A phenylalanine lies among leucine, methionine and valine side chains on a largely helical face of our target, a protein kinase domain-containing protein from Emiliania huxleyi. The binder is a nanobody, numbered sequentially along its chain. Every structure and outcome here is computed, and none has been tested by experiment.

Target: LTGMTGSLRYMAPEVALSQPYNHKAEVFSFTSLLYHMLSRRKPFEFMTPSVFLREACRGGNRPPLGKAWPAQLRGLVAAGWSAELAERPEFEAVVRALEAMPRE

Starting nanobody: QVQLQESGGGLVQAGGSLRLSCVASGRTSSFYAAVWFRQAPGKERKFVAAIFGSVTLYAESVKGRFTISRDNAKNTVHLQMNSLKPEDTAVYYCHSLFYDDDDFYWGKGTQVTVSS

Modelled complex:
């Protein structure tokens, strides 16, 4: 298989593995987009599709979070990338965190 | 090569409406995600609205008044702004990700001025 398609790297593990999912899958996906905006690097960069499925989806591996990010933002990304759906924040909390952050 | 161009800004009275567009030029795939930010004079850029997949998100200050949408056939993202207030005065920026691109792109911005 050639490289990962553009949308796969943003999929929640349960979606990528064809498992049952709910709106919390979209929270994971937005968290990955947020990571991309903040770090200026694609999430799971350099992973092939098979590595992504094995390491990120089944194995739970996540990119390191920026040490210079505000703590609220680091916590938001960590929670949004949780393997446990219930631990992921609701979108309302995500938006409140974004509104509270000045950004250049 | 790839550039985002916002349009549709201008001067409008409070209570009025404007429709912003963000159009990609150059050779790009479709929008995967698009985010509108705005920057008032002397302030930091602030989140306004986002669209990705079927999900739309809005800052609380604009919820119910602004609607983000996308037209993939025209490779365009829109921000419909109704019931405008002087506090909405800002330069509005489109910040978007395309399929198979390496990073998000910024547009050059469009000025919105709401007079009382």
């Amino acid at each position: 298989l050639t490289g990962m398609t553009g949308s796969l790297r943003y999929m929640a593990p349960e979606v990528a593995l064809s498992q049952p999912y709910n709106h919390k899958a979209e929270v994971f996906s937005f968290t990955s987009l947020l990571y991309h905006m903040l770090s200026r690097r694609k999430p799971f960069e350099f992973m092939t599709p098979s590595v992504f499925l094995r390491e990120a989806c089944r194995g739970g591996n996540r990119p390191p979070l920026g040490k210079a990010w505000p703590a609220q933002l680091r916590g938001l990304v960590a929670a949004g990338w949780s393997a446990e759906l219930a631990e992921r924040p609701e979108f309302e909390a995500v938006v409140r965190a974004l509104e509270a952050m000045p950004r250049e | 090569q790839v550039q985002l161009q916002e349009s549709g800004g201008g001067l409008v009275q409070a209570g009025g409406s404007l429709r912003l567009s963000c159009v990609a030029s150059g050779r790009t795939s479709s929008f995967y995600a698009a985010v509108w930010f705005r920057q008032a004079p002397g302030k930091e850029r602030k989140f306004v609205a986002a669209i990705f997949g079927s999900v739309t998100l809005y800052a609380e200050s604009v919820k119910g008044r602004f609607t983000i949408s996308r037209d993939n056939a025209k490779n365009t993202v829109h921000l419909q702004m109704n019931s405008l207030k002087p506090e909405d005065t800002a330069v509005y920026y489109c910040h978007s990700l395309f399929y198979d691109d390496d990073d998000f792109y910024w547009g050059k911005g469009t000025q919105v001025t709401v007079s009382s």

That phenylalanine is the target's Phe30. Each trial makes substitutions in the parent, the best nanobody so far.

Q: With Phe52Asp and Asp100Ser, is binding tightened or loosened?

A: Greatly loosened, by the prediction. In CDR2, Phe52 rests against the target's Phe30, Leu33 and Phe91, whereas Asp52, in a different pose, hydrogen-bonds to its Tyr10 and His36. In CDR3, Ser100 loses a hydrogen bond to the target's Gly6 backbone. Either change could be responsible.

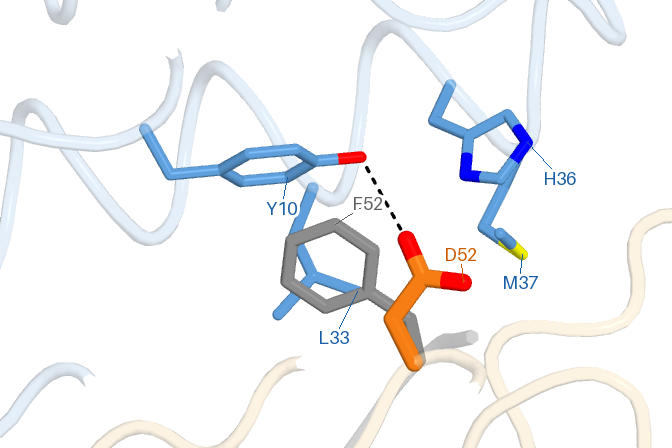
Phe52Asp near the target's Tyr10, Leu33 and His36, with the old binder laid onto the new pose, the old side chain gray, the new orange and the target blue. In every panel, a dashed line is a polar contact in that particular model; the text goes by what most predictions agree on, which may be fewer bonds.

Q: Do Phe52Ile, Gly53Arg and Phe98Leu improve binding?

A: No, predicted binding is worse. The pose shifts, and Ile52 keeps the target's Phe30 and Leu33 but lets go of its Phe91. Arg53 gains a salt bridge to the target's Glu26, which does not rescue the combination. Binder position 98 has no lasting contact either way.

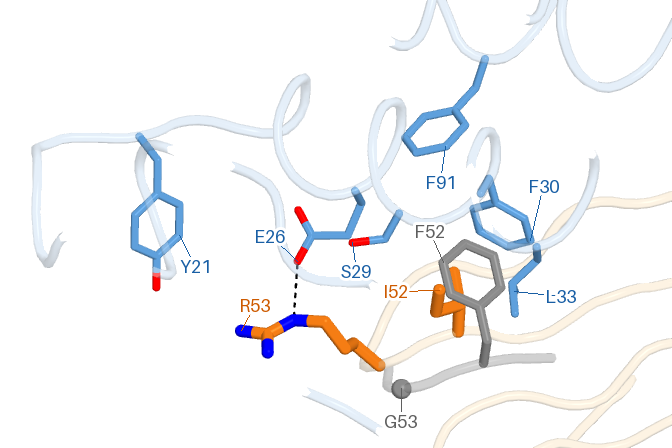
Phe52Ile and Gly53Arg with the target's Glu26, Phe30, Leu33 and Phe91.

Q: Would Asp100Glu and Phe104Tyr damage binding?

A: They would; predicted binding suffers badly, and no reliable pose emerges. In the parent, Asp100 bonds to the target's Gly6 backbone and Phe104 lies against its His36 and Met37. A longer acid or an added hydroxyl may fit poorly, but we cannot say which.

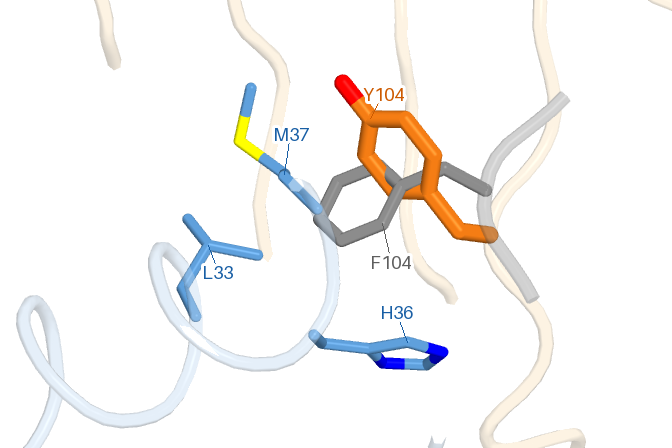
Phe104Tyr with the target's Leu33, His36 and Met37.

Q: Does Val35Ser tighten or loosen binding?

A: It loosens it, in the model. Val35 in CDR1 touches the target's Met37, and the smaller, polar serine does not. Losing that nonpolar contact probably outweighs a new hydrogen bond from the binder's Ser54 to the target's Glu26.

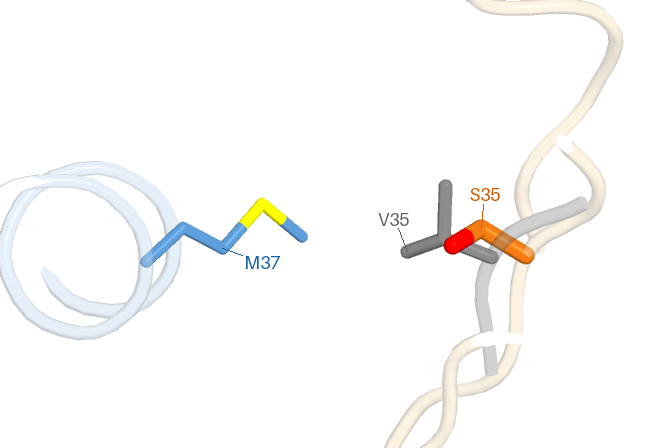
Val35Ser beside the target's Met37.

Q: Is binding improved by Ala59Tyr and His95Asp?

A: No, it is predicted to be far worse, with no trustworthy pose. The parent's Ala59 sits against the target's Glu99, and its His95 against the target's Met37. Crowding at the first site and a charge beside methionine are both plausible causes.

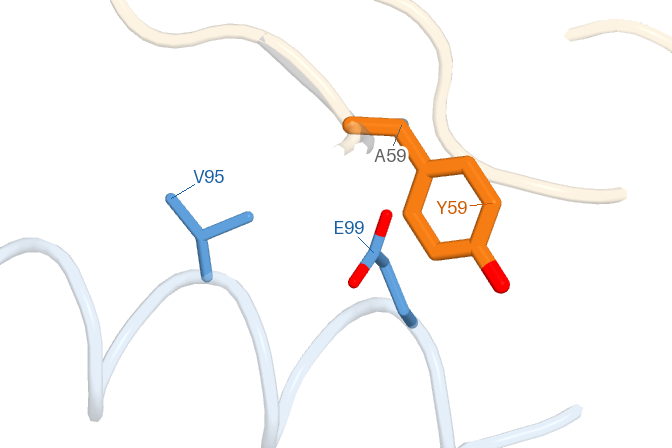
Ala59Tyr, laid onto the earlier pose, with the target's Val95 and Glu99.

Q: Does Phe52Gln harm binding?

A: It does; modelled binding suffers. Gln52 hydrogen-bonds to the backbone of the target's Ser29 and Phe30, but gives up the ring's packing on Leu33 and Phe91. The polar bonds apparently do not repay that loss.

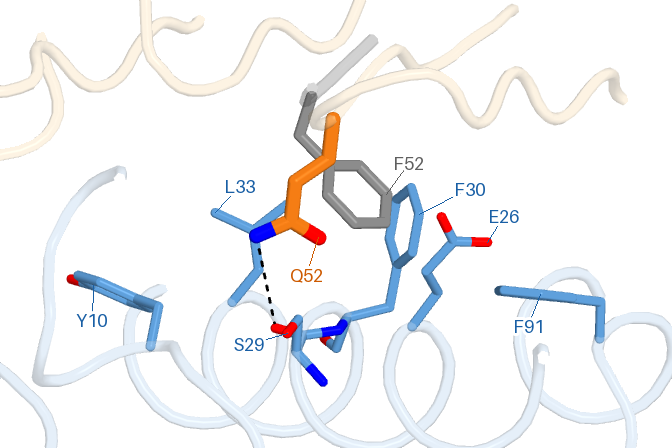
Phe52Gln with the target's Ser29, Phe30, Leu33 and Phe91.

Q: With Ala50Phe, Leu97Ile and Phe104Leu, is binding tighter or looser?

A: Much looser, the prediction says, and the pose is uncertain. In the parent, Ala50 grazes the target's Phe30, while Leu97 and Phe104 cover its Tyr10, His36 and Met37. All three substitutions are nonpolar, so the trouble may be shape.

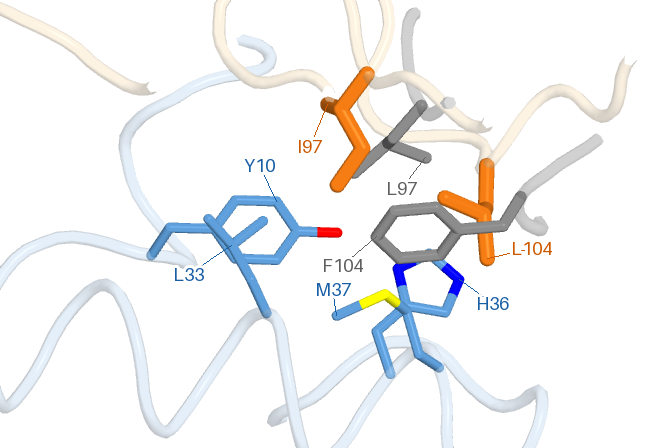
Leu97Ile and Phe104Leu with the target's Tyr10, Leu33, His36 and Met37.

Q: Does Phe52Arg improve binding?

A: Yes, predicted binding improves, and this becomes the parent. Arg52 leaves the target's Phe91 but packs along its Ser29, Phe30 and Leu33 and forms a salt bridge with its Glu26. Arginine's long stem and charged tip likely suit a greasy patch with an acid at its edge.

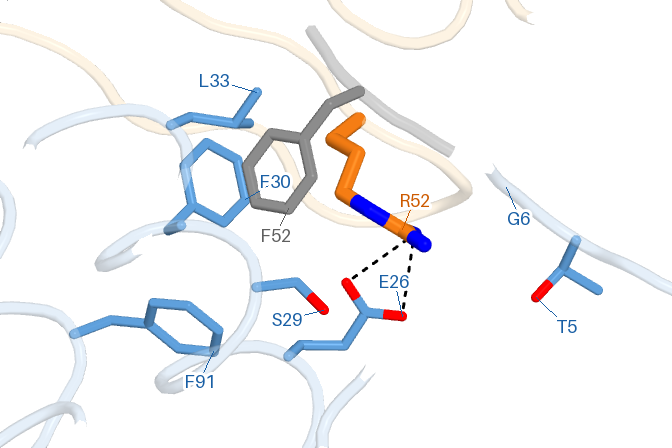
Phe52Arg with the target's Glu26, Ser29, Phe30 and Leu33.

Q: Do Thr28Ser and Phe98Leu damage binding?

A: They don't; computed binding improves, and both are carried forward. Neither position, in CDR1 and CDR3 respectively, touches the target steadily before or after, so the contacts do not explain the gain.

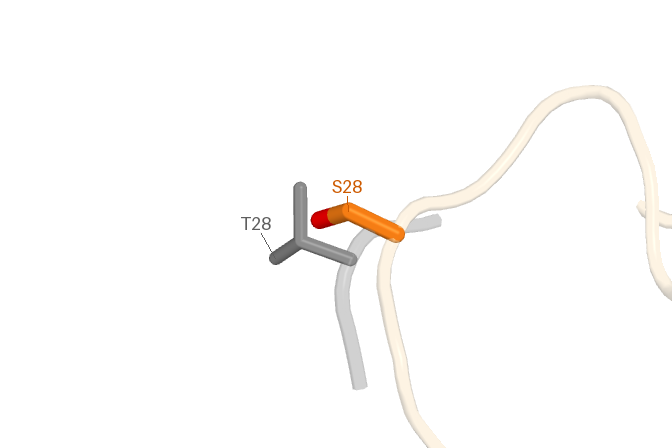
Thr28Ser, with no target residue close enough to draw.

Q: With Gly53Arg, Tyr58Asn and Tyr99Thr, does binding tighten or loosen?

A: It tightens in the model, and all three join the parent. Arg53 only brushes the target's Glu26, Asn58 grazes its Val95 as the tyrosine did, and Thr99 eases off its Gly6. Elsewhere, the binder's Asp102 gains contact with the target's Arg9. No single substitution can take the credit.

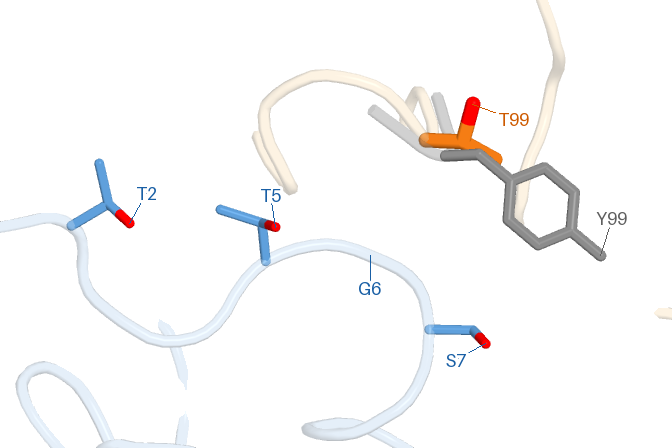
Tyr99Thr near the target's Thr5, Gly6 and Ser7.

Q: Does restoring the tyrosine, Thr99Tyr, improve binding?

A: No, the prediction is roughly neutral, so Thr99 stays. The ring settles back on the target's Gly6, and the binder's Asp102 and Asp103 gain hydrogen bonds to the target's Ser7 and His36, without clear benefit. The previous gain therefore probably owes more to the other two substitutions.

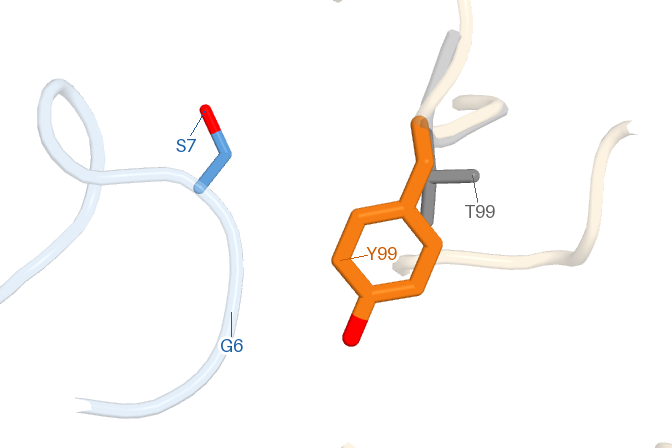
Thr99Tyr with the target's Gly6 and Ser7.

Q: Would Arg52Asp damage binding?

A: It would; predicted binding suffers. Asp52 still touches the target's Phe30 and Leu33, but the salt bridge disappears and a negative charge now sits near the target's Glu26. This supports the idea that arginine's charge matters.

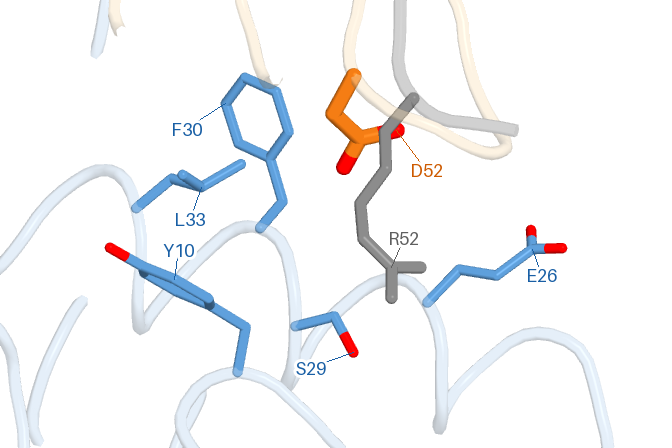
Arg52Asp with the target's Glu26, Phe30 and Leu33.

Q: With Leu97Ser, is binding tightened or loosened?

A: Sharply loosened, as modelled. Leu97 in CDR3 leans on the target's Tyr10, while serine makes no lasting contact. The binder's His95 and Asp102 also lose their packing on the target's Met37 and Arg9, so the leucine may help seat the whole loop.

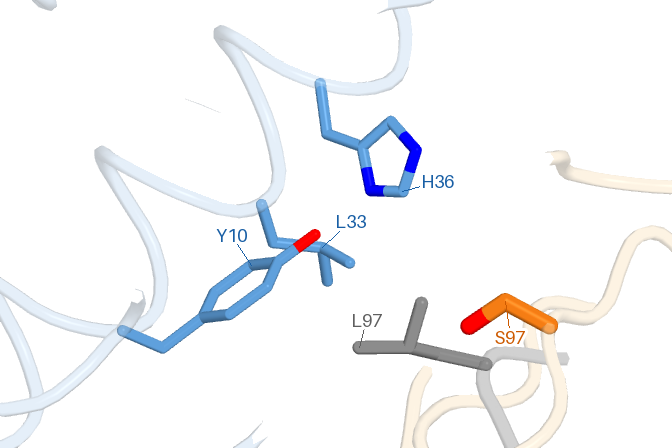
Leu97Ser with the target's Tyr10, Leu33 and His36.

Q: Do Arg52Tyr, Val55Ile and Asp102Thr improve binding?

A: No, they make predicted binding worse. Tyr52 keeps the packing but lacks the bridge to the target's Glu26, and Ile55 loses the target's Phe30. Thr102 trades a salt bridge to the target's Arg9 and a bond to its Gly6 for a backbone bond to its His36. The lost charge pairs are plausible causes, though neither is isolated here.

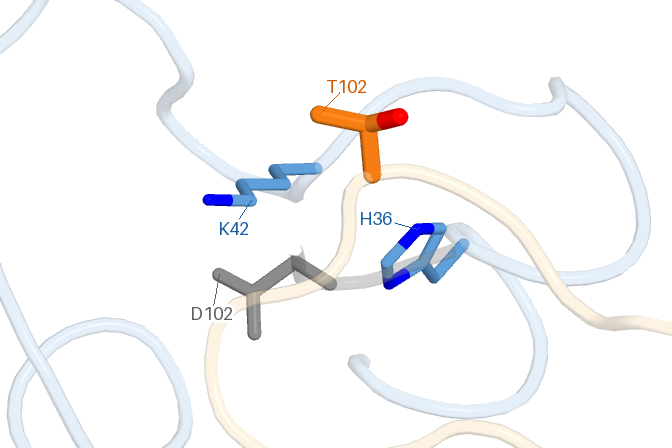
Asp102Thr with the target's His36 and Lys42, the old binder laid onto the new pose.

Q: Does Leu97Arg harm binding?

A: It does, severely, in the prediction. Arg97 only skims the target's Gly6, Tyr10 and His36, and the binder's Asp102 loses its packing on the target's Arg9 and Tyr10, though it gains a salt bridge to Lys42. Since both serine and arginine fare badly, this spot seems to need a snug nonpolar side chain.

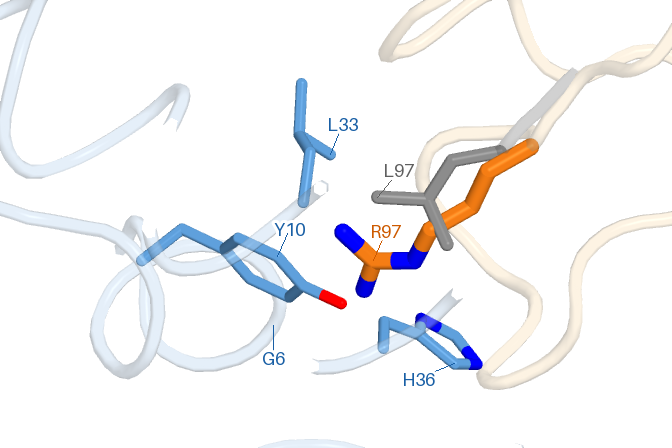
Leu97Arg with the target's Gly6, Tyr10 and His36.

Q: With Arg52Gln, Leu57Ile and Ala59Pro, is binding tighter or looser?

A: Far looser, the model suggests. Gln52 swaps the bridge to the target's Glu26 for backbone bonds to its Ser29 and Phe30, while Ile57 keeps leucine's partners. Pro59 draws back from the target's Glu99, and the binder's Glu60 loses its backbone bond to that residue, perhaps because proline constrains the chain. The blame cannot be divided.

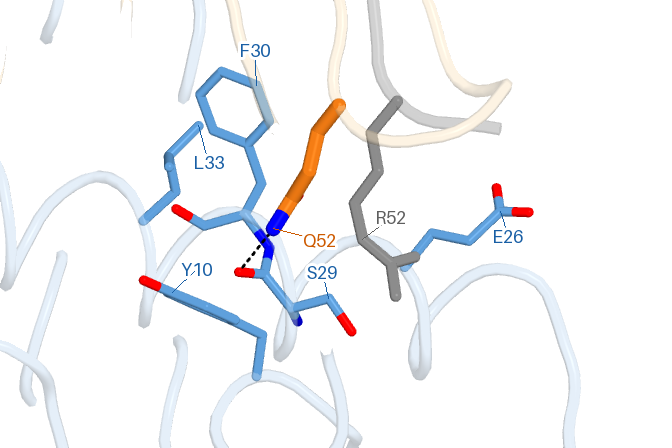
Arg52Gln with the target's Glu26, Ser29, Phe30 and Leu33.

The best design overall carries Thr28Ser, Phe52Arg, Gly53Arg, Tyr58Asn, Phe98Leu and Tyr99Thr. It has a confidently modelled interface and is predicted to bind far better than the start.

Final nanobody: QVQLQESGGGLVQAGGSLRLSCVASGRSSSFYAAVWFRQAPGKERKFVAAIRRSVTLNAESVKGRFTISRDNAKNTVHLQMNSLKPEDTAVYYCHSLLTDDDDFYWGKGTQVTVSS

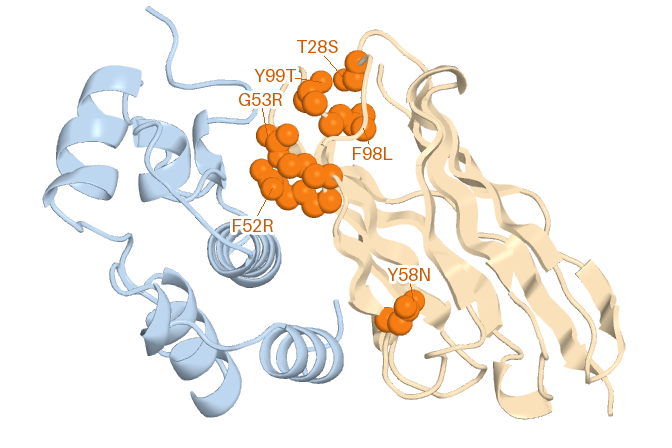
The final complex, with the target pale blue, the binder pale orange and the side chains that differ from the start as orange spheres.

So what does this target want? The predictions favor nonpolar cover for its Phe30, Leu33, Met37 and Phe91, supplied by the binder's Val55, Leu57 and Phe104, with valine preferred to serine at 35. At binder position 52 they favor arginine, which packs there while reaching the target's Glu26. They favor leucine at 97 against the target's Tyr10 and, less certainly, aspartate at 102 beside its Arg9 and alanine at 59 beside its Glu99.

They argue against aspartate or glutamine at binder position 52 and serine or arginine at 97. Changes at 59 and 104 also call for caution, although these fare badly only in combinations and are never tried alone.